Target, a DUF2283 domain-containing protein from Actinomycetes: MRLTYDREADAAYLMVVDNIGPGEAVRQVQVPDDESAVGQFILDFDANGKLLGMEVLFASDALPASAIADAEPR

Starting antibody Fv (each chain numbered sequentially, with H: marking heavy, L: light and no prefix the target): VH: EVKLLESGPGLVQPSQTLSLTCTVSGFSLSSYAVSWVRQPPGKGLEWIAAIYLKDKKMYNSALKSRLSINRDTSKSQVFLKMNSLQTEDTAIYFCTRLDVPYVPDYWGPGTMVTVSS VL: DIQMTQSPPSLSASLGDKVTITCQASQDIFASLAWYQQKPGKAPRQLIRYASQLELGTPSRFSGSGSGRDFSFSISNVASEDIASYYCLQYRGLYTFGAGTKLEIK

A model of the two together, with the target as the first chain:
């Protein structure tokens, strides 16, 4: 699993696999907001319904600082 | 029926502050994010800012220091302020609804803003 | 920031032609790409999201394809009502529009 972070967008991406190929992500599902959650979470699935990864918007608010510090720059 | 309608001053002078209002109907601001996009005359589209659920905000990085986006959910209104206007800020300003996963689906007709002395 | 390179900047086509517009992203955006039509003097209208998914009301002669960095938009059987500018939008990291393609009918 890999976590990347885009500082300009304040967005992180958690990859379940080491690589996502062209055309693999075919369906997105936004996780409904919880009043206690501060981020926005978007799941990417392949054609077989398998989870490929998750995008986290407002990542500096939504993820622990140690996770952001360990993330690969994007 | 989903509708968005922009209103603004039309003509403003350089160095002044632009204030725009987007009034929405047919959906709730508690359920959908809204963004602003501008288009200089004869040119392309440029995203400016968005306001998300729980008042989370994002700004175009080149404009961020001059922008403020806010909303009043009870009035179904979204507000954009832009400080230190210059002639390059002359454009049609559109508000848009962001549908899951945060992509513009409905647009207002736009309001023209001219920055000129 | 993610850059979007859209080409060509303009097209001239005859009625019934097939035309193709491309967008290239500076980094992987998976399929987070939308296409918009803007007729003269009007607000943009969304035609396609998620690279290839037609929005309700989009004629089936419009199509989109691609993923990763390279994307295409096509109009089969071009009609006079297709006179417009067309824009791609990436929505994986903030928002970046392509520079646009103006379609004219001769």
């Amino acid at each position: 699993m890999r976590l990347t972070y885009d500082r300009e967008a304040d967005a992180a991406y958690l990859m379940v696999v080491d690589n996502i190929g062209p055309g693999e992500a075919v369906r997105q599902v936004q996780v409904p907001d919880d009043e206690s959650a501060v981020g926005q979470f978007i799941l990417d699935f392949d054609a077989n319904g398998k989870l490929l990864g998750m995008e986290v918007l407002f990542a500096s608010d939504a993820l622990p600082a140690s996770a952001i510090a360990d993330a690969e720059p994007r | 029926e989903v509708k968005l309608l922009e209103s603004g001053p039309g003509l403003v002078q350089p160095s002044q502050t632009l204030s725009l209002t987007c009034t929405v109907s047919g959906f709730s601001l508690s359920s959908y994010a809204v963004s602003w996009v501008r288009q200089p005359p004869g040119k392309g589209l440029e995203w400016i800012a968005a306001i998300y659920l729980k008042d989370k905000k994002m700004y175009n990085s080149a404009l961020k220091s001059r922008l403020s986006i806010n909303r009043d959910t009870s009035k179904s209104q979204v507000f954009l302020k832009m400080n230190s206007l210059q002639t390059e800020d002359t454009a049609i300003y559109f508000c848009t609804r962001l549908d899951v996963p945060y992509v513009p689906d409905y647009w207002g007709p736009g309001t023209m803003v001219t920055v000129s002395s | 920031d993610i850059q979007m390179t859209q080409s060509p900047p303009s097209l001239s086509a005859s009625l019934g032609d097939k035309v193709t517009i491309t967008c290239q992203a500076s980094q992987d955006i998976f399929a987070s790409l939308a296409w918009y039509q803007q007729k003269p003097g009007k607000a943009p209208r969304q035609l396609i999201r998620y690279a290839s998914q037609l929005e309700l009301g989009t004629p089936s002669r419009f199509s989109g394809s691609g993923s990763g960095r390279d994307f295409s938009f096509s109009i089969s059987n071009v009609a006079s009502e297709d006179i417009a500018s067309y824009y791609c939008l990436q929505y994986r990291g903030l928002y970046t529009f392509g520079a646009g393609t103006k379609l004219e009918i001769k």

Binding has not been measured, and all structures and outcomes here are computed predictions.

## Mutant 1: H:M58, H:V100 and H:Y102

H:M58->K, H:V100->F and H:Y102->F together leave the ranking about where it was. The lysine rests against target F58 as the methionine does. H:F100 reaches past Q30 to V29 and I42, while H:F102, lacking a hydroxyl, stays against Q40 and L57 but gives up the hydrogen bonds to Q30 and Q40. Added nonpolar contact may offset lost polar contact. The starting design remains the current lead.

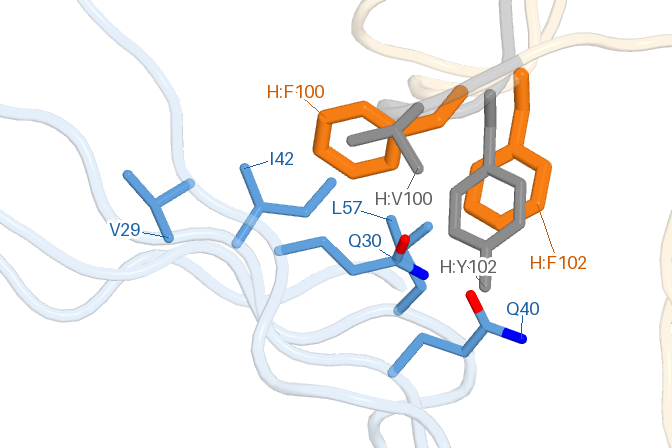
H:Y102->F and H:V100->F, with old side chains in gray, new ones in orange and target V29, Q30, Q40, I42 and L57 in blue. These views use one predicted model apiece and draw its polar contacts as dashes; the description keeps to bonds found in a majority of the models.

## Mutant 2: H:Y52, L:A31 and L:L94

Combining H:Y52->N, L:A31->G and L:L94->I gives a predicted loss. In the current lead, H:Y52 lies against target F58, L:L94 meets A9, and L:A31 only grazes A25. The mutant cannot be placed reliably on the target, so its contacts are unknown. Losing the aromatic partner of F58 is a plausible cause, though it is not isolated here.

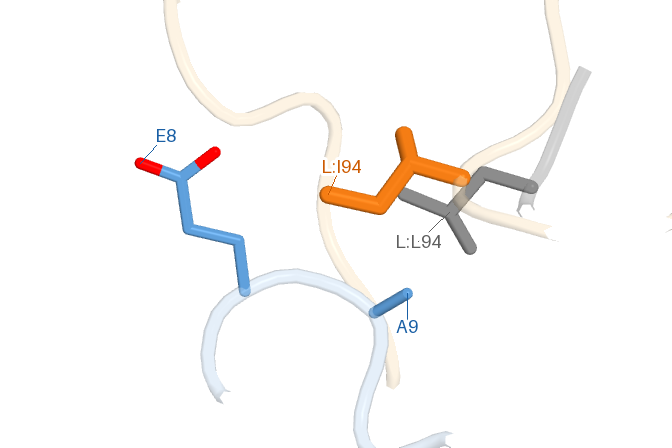
L:L94->I with target E8 and A9.

## Mutant 3: H:K56 and L:Y50

With H:K56->I and L:Y50->L, the design underperforms in silico. H:K56 touches target F58 and forms a salt bridge with D61, while L:Y50 lies along A25 to Q28 and hydrogen-bonds to the A25 backbone. The new model is too uncertain to read, but aliphatic side chains can supply neither the charge nor the hydroxyl, and either loss could matter.

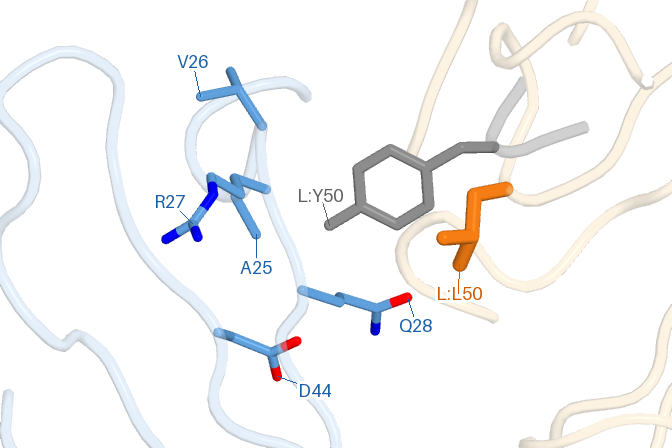
L:Y50->L with target A25 to Q28 and D44.

## Mutant 4: H:Y52 and L:Y50

The predicted effect of H:Y52->R plus L:Y50->H is negative. Arginine puts a flexible, charged group where a ring meets target F58, and histidine offers the A25 to Q28 stretch a smaller, more polar ring. Either may fit less well than tyrosine, although no dependable complex emerges to show how.

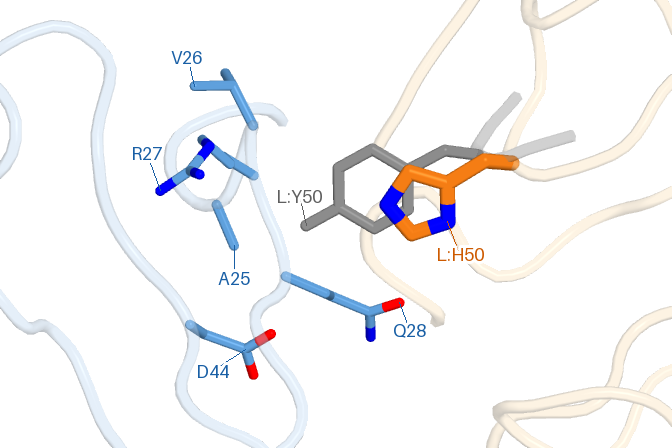
L:Y50->H with target A25 to Q28 and D44.

## Mutant 5: H:Y52

H:Y52->L alone ranks lower than the current lead. The leucine's contacts cannot be established, but the loss now belongs to a single change. Leucine is still hydrophobic, which suggests that the site beside target F58 favors something more specific, probably tyrosine's flat ring. The asparagine and arginine mutants agree with that reading.

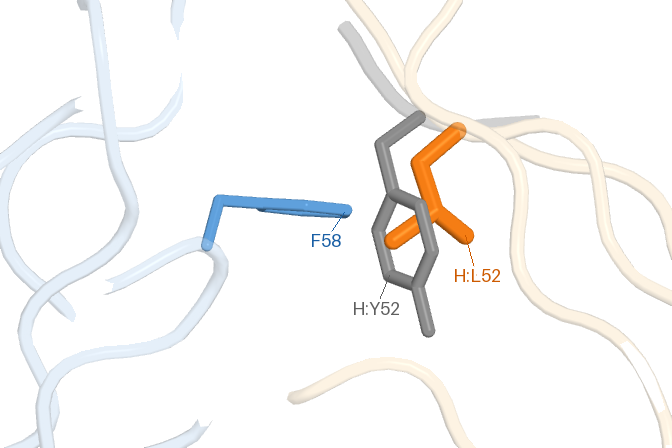
H:Y52->L with target F58.

## Mutant 6: H:L53

H:L53->I is predicted to be about neutral and is not kept. Both isomers touch target D33, so the branching of this side chain seems to matter little. The neighboring H:K54 loses its hydrogen bond to the E35 backbone at no evident cost.

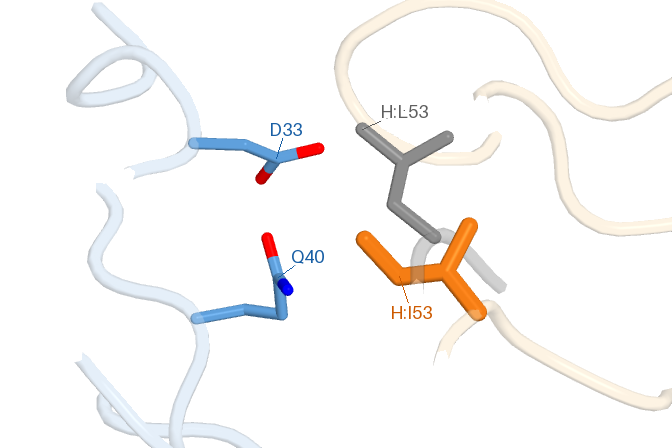
H:L53->I with target D33 and Q40.

## Mutant 7: L:Q27

L:Q27->E ranks about level with the current lead, which stays in place. The glutamine only brushes target R74, whereas the glutamate forms a salt bridge with it. An ion pair at the edge of an interface often gains little over contact with water, which may be why this one brings no benefit.

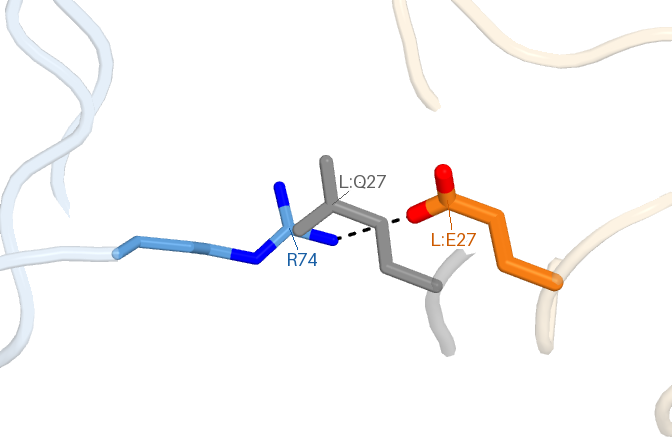
L:Q27->E with target R74.

## Mutant 8: H:P101

H:P101->A produces neither a predicted gain nor a loss, and the proline stays. Its ring sits against target Q28 and I42, while alanine hardly reaches Q28. New contacts elsewhere, from L:Q27 to R74 and from L:R92 to E55, may compensate, or the proline may simply contribute little.

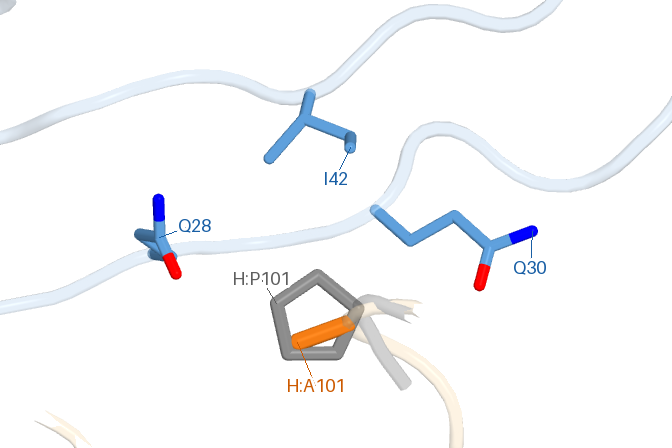
H:P101->A with target Q28, Q30 and I42.

## Mutant 9: H:K54, H:M58 and L:L94

The mutant carrying H:K54->H, H:M58->W and L:L94->W is predicted to bind more weakly. In the current lead, H:K54 hydrogen-bonds to the target backbone at D34, E35 and A37, H:M58 meets F58, and L:L94 meets A9. The bulky tryptophans may crowd their sites, but without a trustworthy model of the complex the cause stays open.

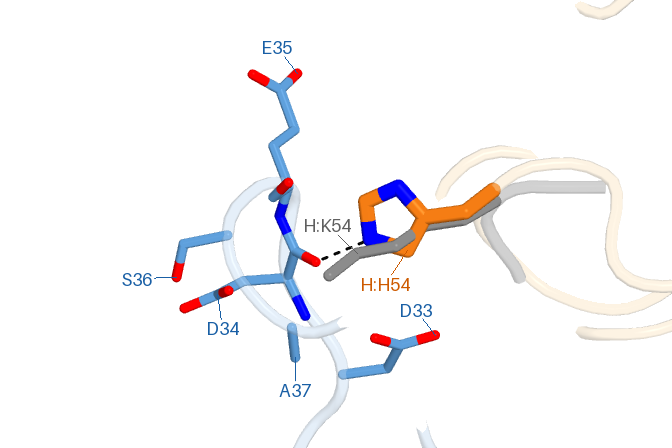
H:K54->H with target D33 to A37.

## Mutant 10: H:Y102

H:Y102->Q outperforms the starting design in silico and becomes the current lead. The tyrosine hydrogen-bonds to target Q30 and Q40 and leans on L57, whereas the glutamine keeps only the bond to Q30. Amides pair well with each other, but the contacts shrink overall and do not explain the gain.

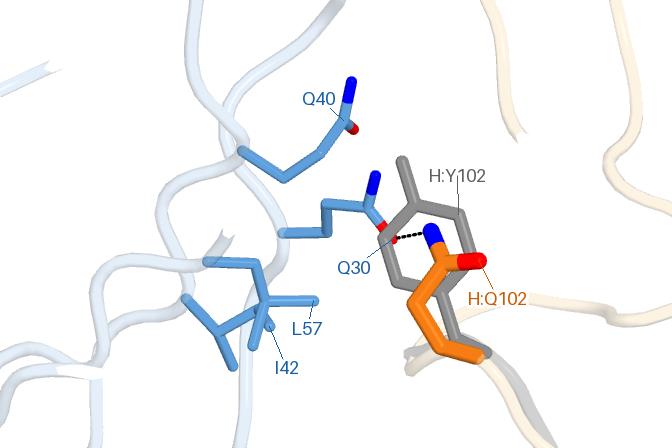
H:Y102->Q with target Q30, Q40, I42 and L57.

## Mutant 11: L:Y50 and L:Y91

Pairing L:Y50->L with L:Y91->F brings a predicted loss. In the current lead, L:Y50 covers target V26 to Q28 and hydrogen-bonds to D44, while L:Y91 only skims Q28. The mutant's placement is unreliable. Every replacement of L:Y50 so far accompanies a loss, which suggests that tyrosine suits this site, although it is never changed alone.

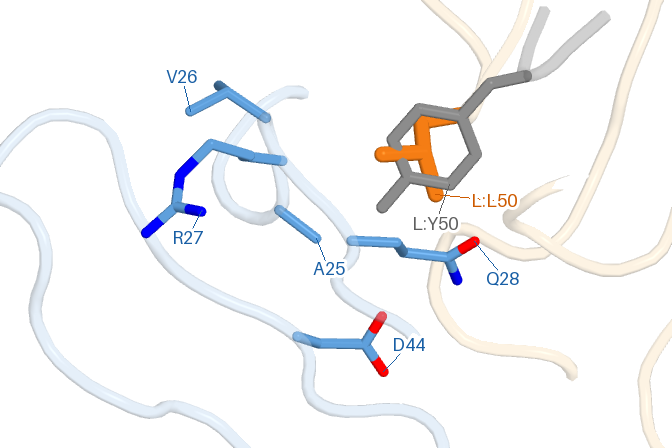
L:Y50->L with target A25 to Q28 and D44.

## Mutant 12: H:V100, H:Q102 and L:S32

Together, H:V100->A, H:Q102->F and L:S32->R rank higher, and all three are carried forward. Where the serine scarcely reaches target Q28, L:R32 extends across I42 and forms salt bridges with D44 and E55. H:F102 trades the hydrogen bond to Q30 for contact with Q40 and L57, and H:A100 still touches Q30.

Arginine's long stem and charged tip seem well matched to an acidic patch beside a hydrophobic residue. The gain belongs to the whole set, however, and L:F30 also picks up contact with A25 and D44.

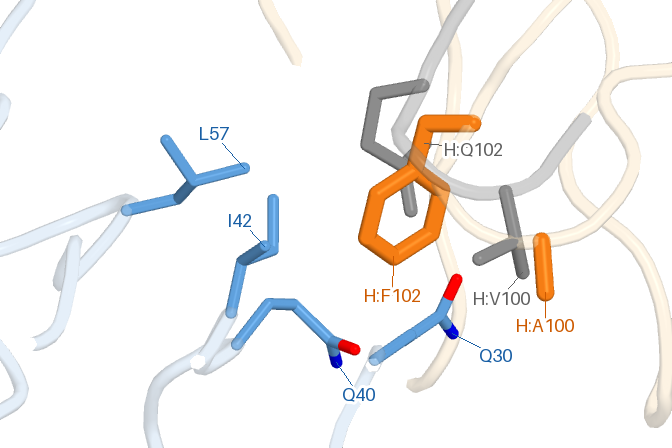
H:Q102->F and H:V100->A with target Q30, Q40, I42 and L57.

## Mutant 13: H:K57, H:A100 and L:R32

H:K57->T, H:A100->V and L:R32->N make no clear predicted difference, so the current lead stands. L:N32 exchanges the salt bridges to target D44 and E55 for a hydrogen bond to Q28. H:T57 stays at the fringe of F58, and H:V100 keeps the Q30 contact. Meanwhile, L:Y50 and L:S67 gain hydrogen bonds to the target backbone. The arginine's salt bridges therefore appear replaceable, at least in this combination.

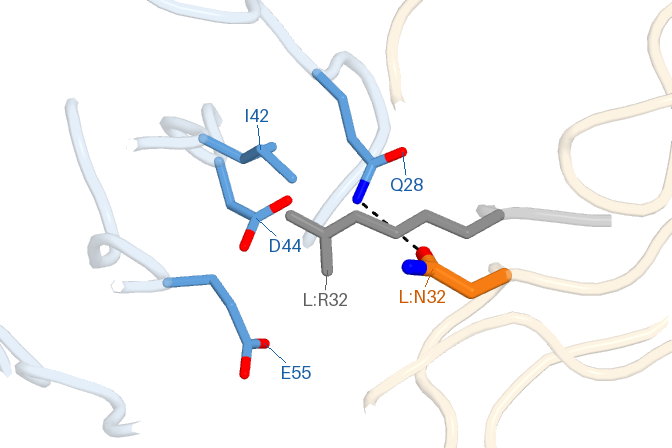
L:R32->N with target Q28, I42, D44 and E55.

## Mutant 14: H:F102, L:F30 and L:L94

H:F102->Q, L:F30->P and L:L94->V cause a large predicted loss. The L:F30 ring contacts target Y13, A25 and D44, whereas proline reaches only I20, and L:R92 also loses its salt bridge to E55. H:Q102 hydrogen-bonds to Q30 and Q40 while still touching L57, and L:V94 stays against A9.

Since H:Q102 is favorable in mutant 10, suspicion falls on the proline, which removes a broad ring and may reshape CDR-L1. This mutant does not isolate it.

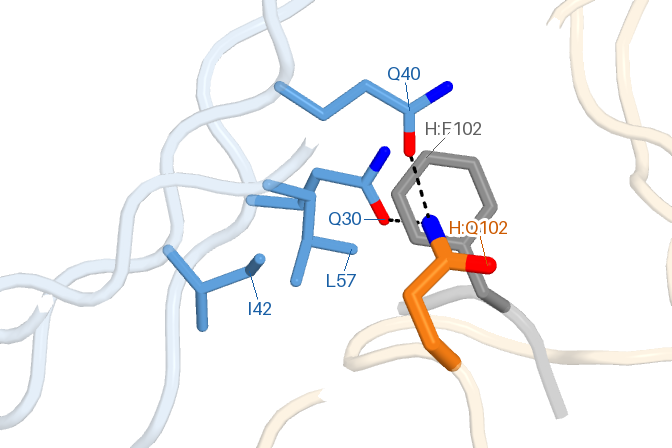
H:F102->Q with target Q30, Q40, I42 and L57.

## Mutant 15: H:K54, H:A100 and L:A31

For H:K54->H, H:A100->S and L:A31->Q, the predicted effect is positive, making this the current lead. H:S100 hydrogen-bonds to target Q30 and, through its backbone, to E35. L:Q31 lies against V26 and Q28, a stretch that alanine only just reaches. H:H54 meets V38 but gives up the lysine's salt bridge to D33 and its bonds to the D34 and A37 backbone, while H:K56 gains a salt bridge to D10.

The same histidine appears in the lower-ranked mutant 9, so its presence alone does not decide the outcome.

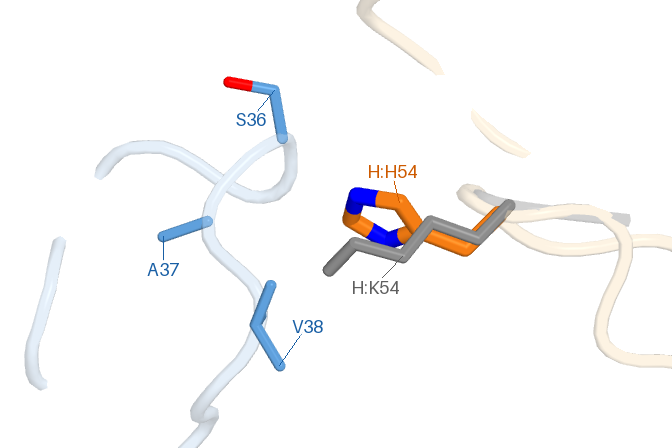
H:K54->H, with the old binder laid onto the new pose, beside target S36, A37 and V38.

## Mutant 16: H:F102 and L:Q31

With H:F102->Y and L:Q31->L, the design is predicted to bind more tightly, and both changes are kept. The tyrosine retains the ring's contacts with target Q40, L57 and F58, although it and H:S100 no longer bond to E35. L:L31 spreads over V26, R27 and Q28, and the adjacent L:R32 adds a hydrogen bond to Q28. Better coverage of this strand may outweigh the lost bonds, but the two changes cannot be separated.

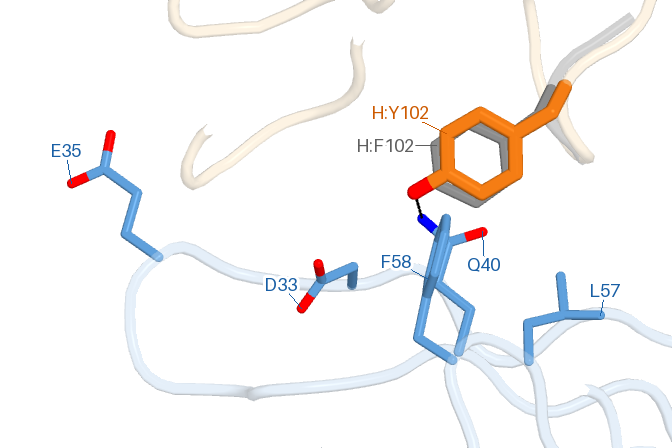
H:F102->Y with target D33, E35, Q40, L57 and F58.

## What the predictions favor

Mutant 16 is the best design overall and ranks far higher than the start, with moderate confidence in its modelled interface. Its net changes are H:K54->H, H:V100->S, L:A31->L and L:S32->R, since H:Y102 returns to its starting identity.

Final sequence: VH: EVKLLESGPGLVQPSQTLSLTCTVSGFSLSSYAVSWVRQPPGKGLEWIAAIYLHDKKMYNSALKSRLSINRDTSKSQVFLKMNSLQTEDTAIYFCTRLDSPYVPDYWGPGTMVTVSS VL: DIQMTQSPPSLSASLGDKVTITCQASQDIFLRLAWYQQKPGKAPRQLIRYASQLELGTPSRFSGSGSGRDFSFSISNVASEDIASYYCLQYRGLYTFGAGTKLEIK

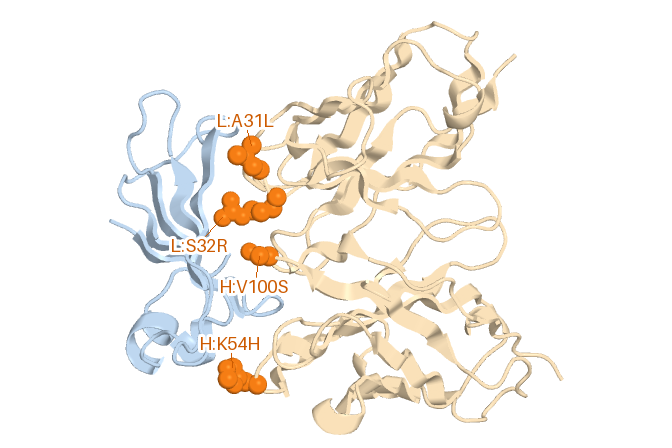
The whole final complex, with the target in pale blue, the binder in pale orange and side chains that differ from the start as orange spheres.

On the heavy chain, the predictions favor an aromatic H:Y52 against target F58, flanked by H:M58 and by a positive H:K56 that reaches D10 and D61. In CDR-H3, the best design offers Q30 a small hydrogen-bonding H:S100 and covers Q40, L57 and F58 with H:Y102. Glutamine outranks that tyrosine in the starting background, so the preference there probably depends on context.

On the light chain, they favor broad side chains along the V26 to Q28 strand, supplied by L:L31 and L:Y50, and a ring at L:F30 against Y13. Positive L:R32 and L:R92 complement the acidic patch of D44 and E55, although a combination containing L:N32 does about as well.

The predictions give no reward for adding a salt bridge to R74. They argue most directly against replacing H:Y52. On the weaker evidence of combined changes, they also favor avoiding proline at L:F30, replacement of L:Y50, loss of the H:K56 charge, and tryptophans at H:M58 and L:L94.